Interviewer: The target is a DUF4251 domain-containing protein from Flavobacteriales, possibly a single domain of it: MKFYITILLVTCAIFFSKLQAQQKDLSQEMLVKFQISDGTFNGVDITPTLIEQNAYLVIYQTIGSKTLYMANFWNKNNTQSYGKIYAMEKEHIVASDENYEADLFHFQWSYSNTYDTKKGTAKVELLKVYKPQGVYFKMTIIPEDLDVLVYRGFMEGSLDLTIYDRKN

The starting binder is this nanobody: QVQLVESGGGLVQPGGSLRLSCAASRSLSDFDIVGWYRQAPGKERESVASHLKTGSTNYADSVKGRFTISRDNAKNTVYLQMNSLKPEDTAVYYCTTTSLRSYRSSWGQGTQVTVSS

Computed backbone of the complex, before any changes:
């Protein structure tokens, strides 16, 4: 008992672990991470930029809340866009000769940018595809003030809210 | 913010050439994508050419082989060299910059290109 408390205090170096990472770890739970393999902006391939920036997305919850949030990180520049997910609808797609089994999510995203303090909204379509090799995604983001972004890649974690709800 | 000012538009005969310029009020290296869009009367705005920060260029099929996008980082200027112009190239041409991490693009006021005899 005493050594677990001491380990937590020792691993939380006062000035850098206290500021951001520990506060987020204790108050937030990452549900899914989207590893981006490629993407487009208005049909133009932006994959080199996404890879250079080590860009990715997460969906997370705050502890004690059912509210979902999404964040888009740009790790090379240490910047992010983050905010509330709302109006989520889910449709299940049964496997066929033409389609893999999939879940289609539609939601709205209300975000704030850390680098310029501006806010915006976007419509989001998330296709979660169940392939033999793993779970893949296609995310289409249509911001209010920008042409369409499309990201593709693979998912780490689960975005099956029914499964999460049962375990919680 | 960035201010974008286009110039170099005008009236030209079919088969002619124009070079459009777009002066940016800050470094082009601050943006992930710089490019040109155009809008003809009664039509939706369309992408013409884009230049990614990483060096890649992209063109609409209708202009490929005739138009060339380039940039001069020292002058914070984007160019569109337009050769073998056709009447269907008549439009207002807009310079744009895009920051992907902002989910925003910035636009110039546009410059008119008219291709007619």
């Amino acid at each position: 008992m005493k050594f677990y408390i001491t380990i937590l205090l020792v691993t939380c170096a006062i000035f850098f672990s206290k500021l951001q990472a520990q506060q987020k770890d204790l108050s937030q739970e990452m549900l899914v991470k989207f590893q981006i393999s490629d993407g487009t902006f208005n049909g133009v391939d932006i994959t080199p930029t996404l890879i250079e920036q080590n860009a990715y997305l997460v969906i997370y919850q705050t502890i004690g809340s059912k509210t979902l949030y999404m964040a888009n990180f740009w790790n090379k520049n240490n910047t992010q866009s983050y905010g509330k997910i709302y109006a989520m609808e889910k449709e299940h797609i049964v496997a066929s000769d033409e389609n893999y089994e999939a879940d289609l999510f539609h939601f709205q995203w209300s975000y704030s940018n850390t680098y310029d303090t501006k806010k915006g909204t976007a419509k989001v379509e998330l296709l979660k595809v169940y392939k033999p090799q793993g779970v893949y995604f296609k995310m289409t983001i249509i911001p209010e003030d920008l042409d369409v972004l499309v990201y593709r890649g693979f998912m780490e974690g689960s975005l099956d809210l029914t499964i999460y709800d049962r375990k919680n | 913010q960035v201010q974008l000012v286009e110039s170099g538009g005008g009236l030209v005969q079919p088969g002619g050439s124009l070079r459009l310029s777009c002066a940016a009020s800050r470094s082009l290296s601050d943006f992930d994508i710089v490019g040109w869009y155009r809008q003809a009367p009664g039509k939706e705005r369309e992408s013409v050419a884009s230049h990614l920060k990483t060096g890649s260029t992209n063109y609409a099929d209708s202009v490929k082989g005739r138009f060339t996008i380039s940039r001069d980082n020292a002058k914070n200027t984007v160019y569109l060299q337009m050769n073998s112009l056709k009447p269907e190239d008549t439009a207002v041409y807009y310079c744009t910059t895009t920051s992907l991490r902002s989910y925003r693009s910035s636009w110039g006021q546009g410059t008119q290109v008219t291709v007619s005899s």

Where do they meet?

Designer: The nanobody's CDR3 lies against target strands bearing Phe41, Trp74, Trp109 and Tyr111. Nearby target loops supply Val44, Ile46 and Tyr115, and a helix carrying Pro48 faces CDR2. Every structure and binding outcome here is computed, with nothing measured. Numbering runs sequentially along each chain, without an antibody scheme.

Interviewer: The starting design is the incumbent until something beats it. What does Leu100Gly, in CDR3, do?

Designer: It underperforms in silico by a wide margin. Leu100 packs against the target's Phe41, Ile46 and Trp74, and with glycine no reliable pose emerges. Removing the side chain probably uncovers that hydrophobic patch and loosens the loop.

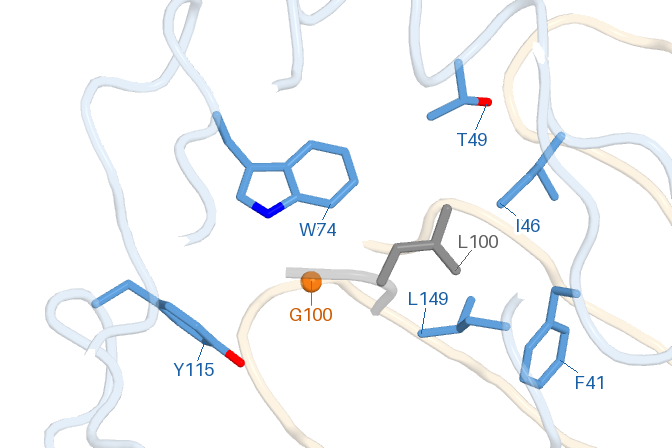
Leu100Gly laid onto the earlier pose near target Phe41, Ile46 and Trp74, with the old side chain gray, the new residue orange and target residues blue. Dashes in these pictures mark polar contacts in a single prediction; the discussion ignores those that don't recur across predictions.

Interviewer: And Asp32Thr, in CDR1?

Designer: This design underperforms badly in silico. Asp32 only grazes the target's Thr49, yet the threonine version has no dependable placement. So faint a contact doesn't explain the loss, though aspartate might help shape its own loop.

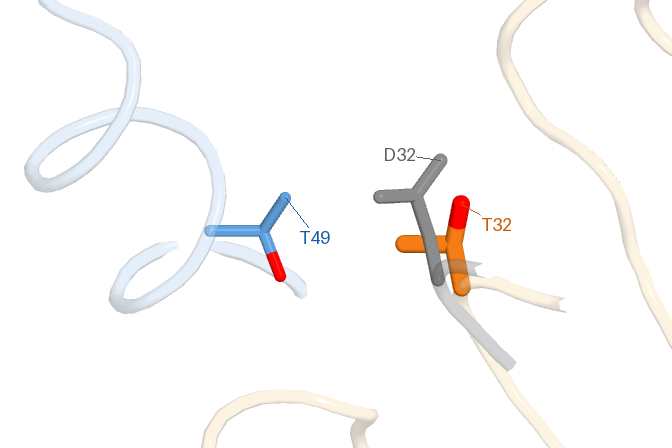
Asp32Thr beside target Thr49.

Interviewer: How does Ser105Met, in CDR3, fare?

Designer: It comes out level with the incumbent in silico. Serine brushes the target's Phe41, Asp145 and Leu146, while the longer methionine packs against Phe41 and Leu146. The added hydrophobic contact brings no clear benefit, so serine stays.

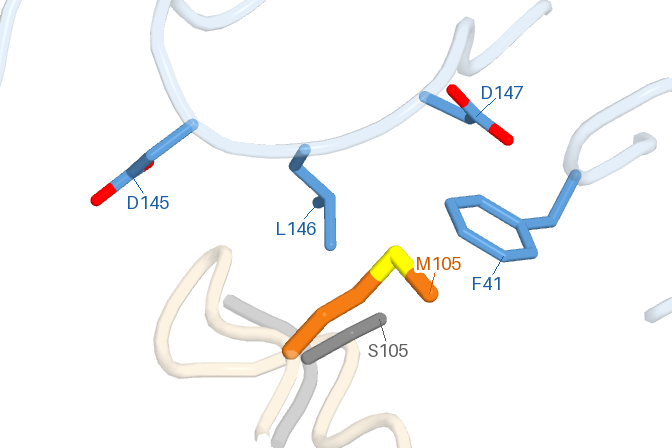
Ser105Met with target Phe41, Asp145 and Leu146.

Interviewer: What about Ile33Phe in CDR1, together with Leu100Tyr and Tyr103Leu?

Designer: The combination heavily underperforms in silico, and its pose is uncertain. In the incumbent, Ile33 and Leu100 both rest on the target's Phe41. Tyr103 hydrogen-bonds to the target's Asn72 and fills a pocket lined by Ser81, Trp109, Tyr111 and Leu149, among others. Leucine cannot make that bond, but no single replacement can be blamed here.

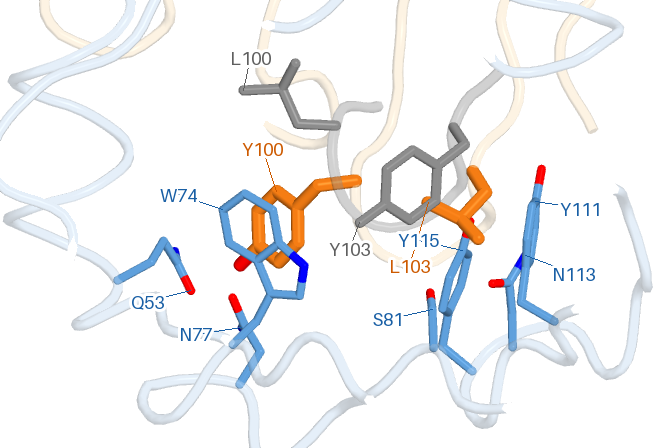
Tyr103Leu and Leu100Tyr laid onto the earlier pose near target Trp74, Ser81, Tyr111 and Tyr115.

Interviewer: What happens with Leu52Tyr, in CDR2?

Designer: In silico, it underperforms severely. Leu52 lightly touches the target's Val44, Asp45 and Ile46, and with tyrosine the complex cannot be placed with confidence. The long, rigid ring may not fit against that loop.

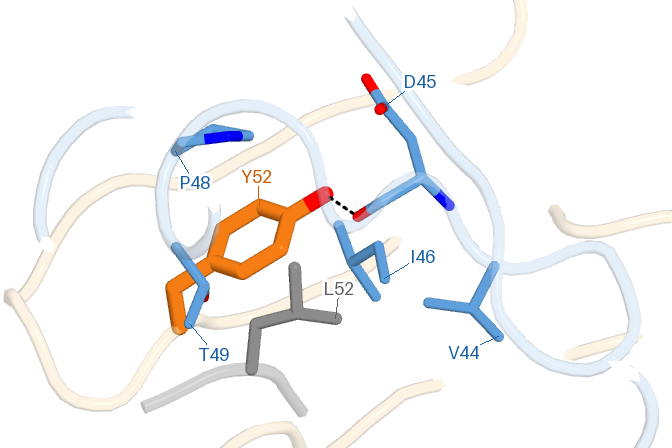
Leu52Tyr near target Val44, Asp45 and Ile46.

Interviewer: And Ser50Arg and Thr54Lys in CDR2, combined with Ser105Arg?

Designer: That design underperforms in silico and lacks a trustworthy pose. The original residues all make marginal contact: Ser50 with the target's Val44, Thr54 with its helix, and Ser105 around its Leu146. Long, positively charged side chains could complement nearby acids, but could also crowd hydrophobic surface. Their separate effects are unresolved.

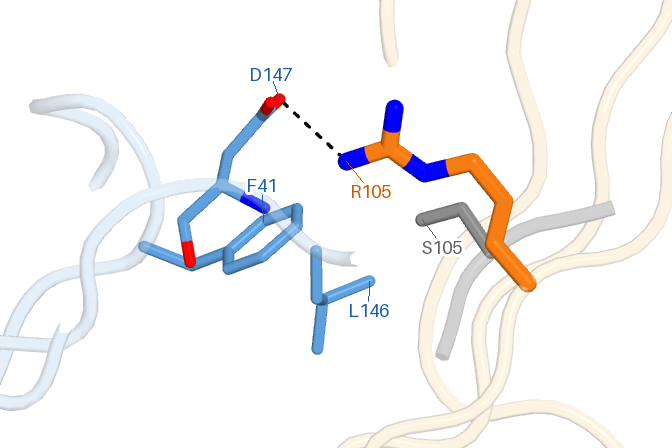
Ser105Arg with target Phe41, Leu146 and Asp147.

Interviewer: What does Leu52Asp do?

Designer: It underperforms by a long way in silico, with no settled pose. Leucine's light contact with the target's Val44 and Ile46 is hydrophobic, and aspartate would bring a negative charge there, close to the target's Asp45. Together with the tyrosine result, this suggests a need for a moderately sized, nonpolar side chain.

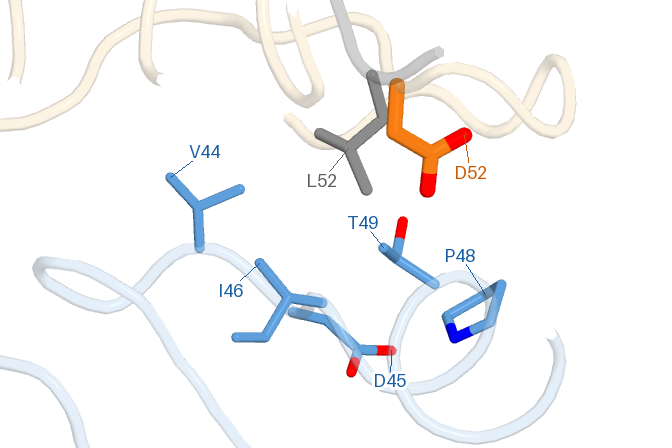
Leu52Asp near target Val44, Asp45 and Ile46.

Interviewer: How about Arg101His, in CDR3?

Designer: In silico, it roughly matches the incumbent. Arginine packs on the target's Trp74 and Tyr115 and hydrogen-bonds to Asn77 and, through its backbone, Ser81. Histidine keeps Trp74 and reaches Thr79, but loses those bonds. The binder's Arg104 also no longer sits near the like-charged target Lys118, which may offset the loss. The replacement is not kept.

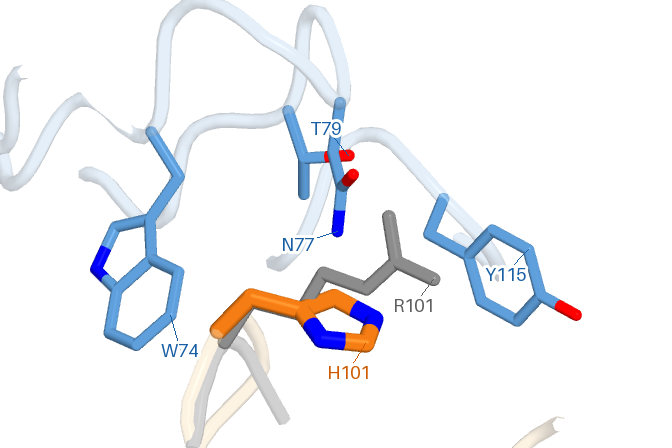
Arg101His with target Trp74, Asn77, Thr79 and Tyr115.

Interviewer: And Ser50Arg alone?

Designer: It underperforms sharply in silico, leaving the pose in doubt. Serine just reaches the target's Val44, where a large, charged side chain probably cannot be accommodated. This replacement could account for the earlier loss with Thr54Lys and Ser105Arg, although that combination suffers less.

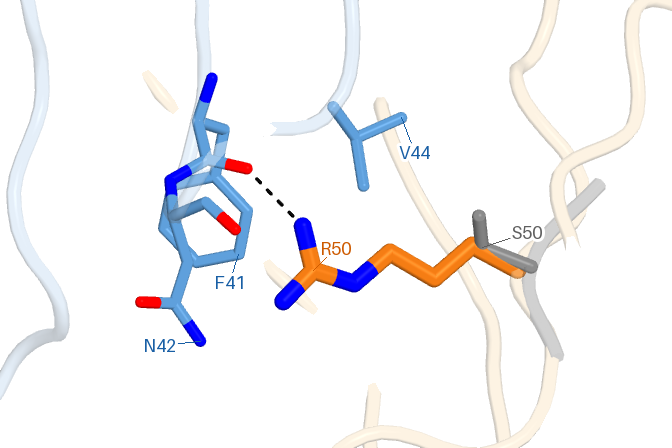
Ser50Arg near target Phe41, Asn42 and Val44.

Interviewer: What comes of Thr54Asn, Leu100Tyr and Ser105Trp together?

Designer: They underperform greatly in silico, and no convincing pose is found. Thr54 and Ser105 have only glancing contacts to lose, whereas Leu100 nestles against the target's Phe41, Ile46 and Trp74. Two bulkier aromatics may overfill the interface. Leu100Tyr now appears in two losing combinations, which is suggestive but doesn't isolate it.

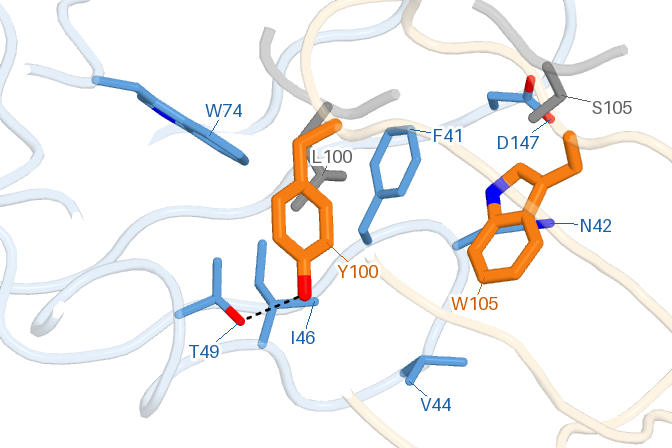
Leu100Tyr and Ser105Trp with target Phe41, Ile46, Trp74 and Asp147.

Interviewer: How does Ile33Phe do by itself?

Designer: It performs about the same as the incumbent in silico. The ring keeps isoleucine's contact with the target's Phe41 and adds Val44 and Ile46. Elsewhere, the binder's framework Tyr37 switches its hydrogen bond from target Asp147 to the backbone of Asn42, and Arg101 loses its bond to target Asn77. Gains and losses seem to cancel, so isoleucine remains. The earlier loss with Leu100Tyr and Tyr103Leu therefore probably involves one or both of those.

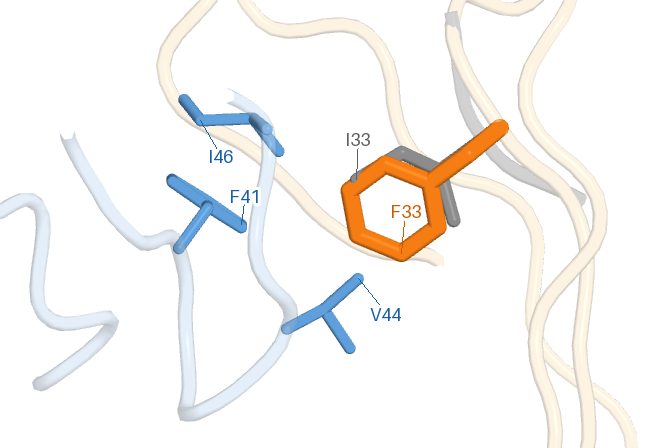
Ile33Phe with target Phe41, Val44 and Ile46.

Interviewer: And Tyr103Ile?

Designer: In silico, this one underperforms by a large margin, without a credible pose. Tyrosine packs against the target's Trp109, Tyr111, Pro143 and Leu149 while hydrogen-bonding to Asn72. Isoleucine is shorter and has neither ring nor hydroxyl, so hydrophobic character alone appears insufficient for this pocket.

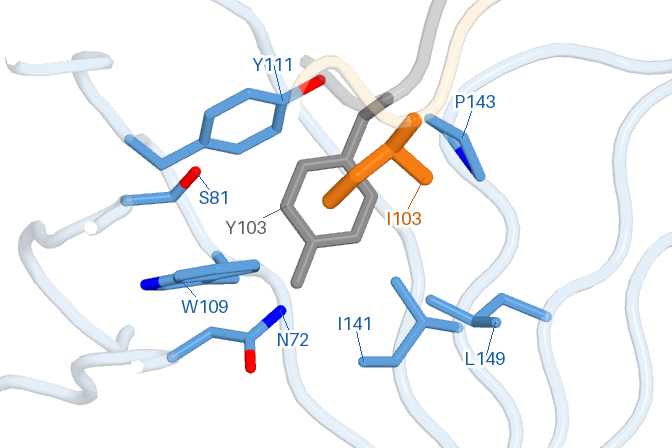
Tyr103Ile with target Asn72, Trp109, Tyr111, Pro143 and Leu149.

Interviewer: What about Leu100His?

Designer: The design underperforms markedly in silico, and its placement is unreliable. A flat, polar ring is presumably a poor substitute for leucine against the target's Phe41, Ile46 and Trp74. Considering glycine too, the patch seems to need both bulk and nonpolar character.

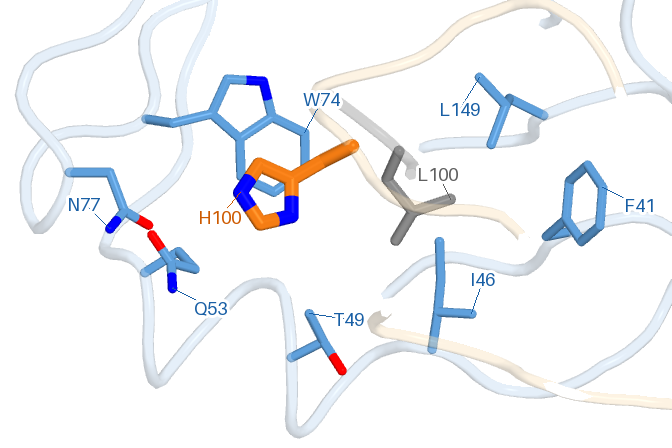
Leu100His laid onto the earlier pose near target Phe41, Ile46 and Trp74.

Interviewer: How does Thr54Val fare?

Designer: It outperforms in silico and becomes the incumbent. Threonine skims the target's Pro48, Thr49 and Glu52, whereas valine packs against Pro48. The two side chains have nearly the same shape, with a methyl in place of the hydroxyl, so the gain plausibly comes from a better match to proline's nonpolar ring.

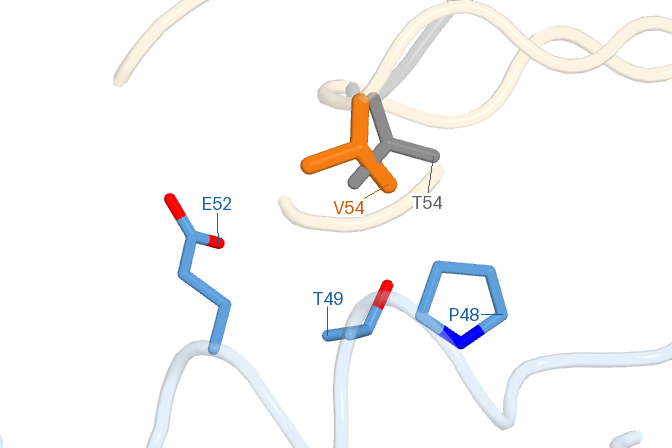
Thr54Val with target Pro48, Thr49 and Glu52.

Interviewer: On that background, what do Thr98Ile, Ser99Asn and Arg101Gln do in CDR3?

Designer: Together they outperform the incumbent in silico, and all are carried forward. Ile98 keeps threonine's contact with the target's Phe41, now with a wholly nonpolar side chain. Asn99 packs on and hydrogen-bonds to target Tyr115, which serine hardly reaches. Gln101 retains arginine's contacts with target Trp74, Asn77 and Ser81, adding packing on Tyr115 and hydrogen bonds to Asn77 and Thr79. Amides can both donate and accept hydrogen bonds, which may suit this polar edge. Asp32 and Tyr103 give up a little packing, and the credit belongs to the set as a whole.

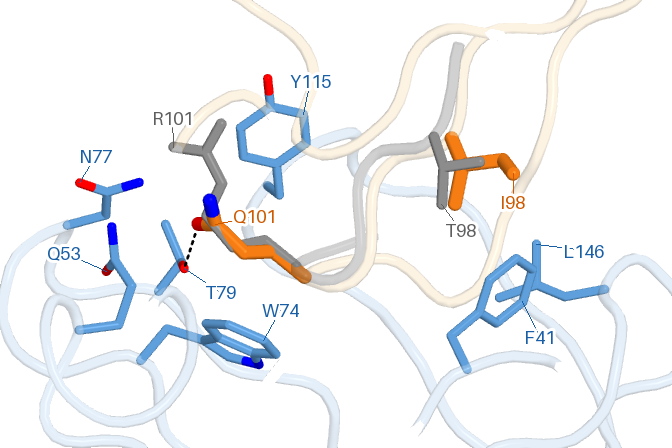
Arg101Gln and Thr98Ile with target Phe41, Trp74, Asn77, Thr79 and Tyr115.

Interviewer: What happens with Tyr103Trp?

Designer: It underperforms the incumbent in silico. Tryptophan still packs on the target's Asn72, Trp109 and Leu149 and gains Phe41, but loses the Asn72 hydrogen bond and contact with Ser81, Tyr111 and Pro143. The binder's Asn99 also parts from target Tyr115, and Gln101 from Trp74. The larger ring seems to sit differently and disturb its neighbors, so tyrosine stays.

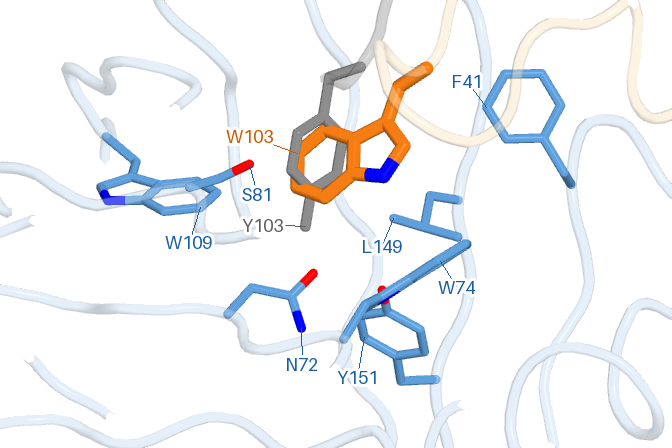
Tyr103Trp with target Phe41, Asn72, Ser81, Trp109 and Leu149.

Interviewer: And Ile33Val?

Designer: In silico, it outperforms the incumbent and takes its place. Isoleucine packs on the target's Phe41, while the smaller valine only brushes Val44 and Ile46. The contacts don't explain the gain. Valine might let neighboring residues settle better, but crowding is an incomplete explanation, since phenylalanine is tolerated in the starting design.

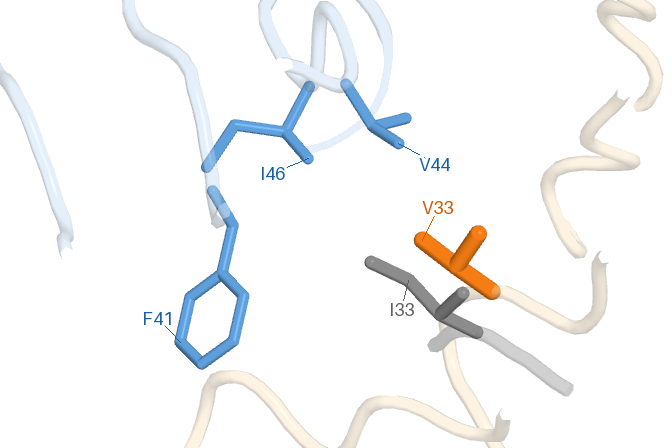
Ile33Val with target Phe41, Val44 and Ile46.

Interviewer: Which design is best overall?

Designer: The one carrying Ile33Val, Thr54Val, Thr98Ile, Ser99Asn and Arg101Gln: QVQLVESGGGLVQPGGSLRLSCAASRSLSDFDVVGWYRQAPGKERESVASHLKVGSTNYADSVKGRFTISRDNAKNTVYLQMNSLKPEDTAVYYCTTINLQSYRSSWGQGTQVTVSS

It far outperforms the starting design in silico, and its predicted interface is confident.

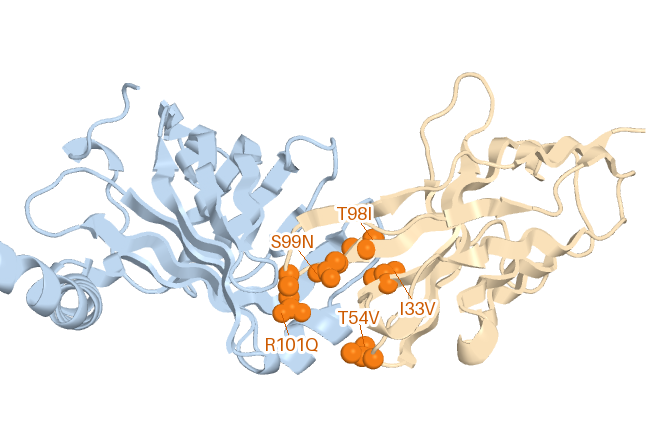
The whole final complex, with the target pale blue, the binder pale orange and side chains that differ from the start as orange spheres.

Interviewer: So what does this target want from a binder?

Designer: The predictions favor two CDR3 anchors: Leu100 on the target's Phe41, Ile46 and Trp74, and Tyr103 in the pocket by Trp109 and Tyr111, hydrogen-bonded to Asn72. Around them, they favor Ile98, Asn99 and Gln101 as a group, with the isoleucine on target Phe41 and the amides bonding to target Tyr115, Asn77 and Thr79.

In CDR2, they favor modest nonpolar side chains, Leu52 and Val54, against the target's Pro48, and a small Ser50 beside its Val44. In CDR1, valine is preferred at 33 and aspartate is worth keeping at 32, though neither reason is clear. The final model also has the binder's Tyr37 bonded to the backbone of target Asn42, Arg104 in a salt bridge with target Asp145, and Ser105 bonded to target Asp147.

The predictions argue against glycine or histidine at 100, isoleucine or tryptophan at 103, tyrosine or aspartate at 52, arginine at 50 and threonine at 32. Extra contact alone is not enough, as Met105 and Phe33 both touch more of the target without a predicted gain in binding.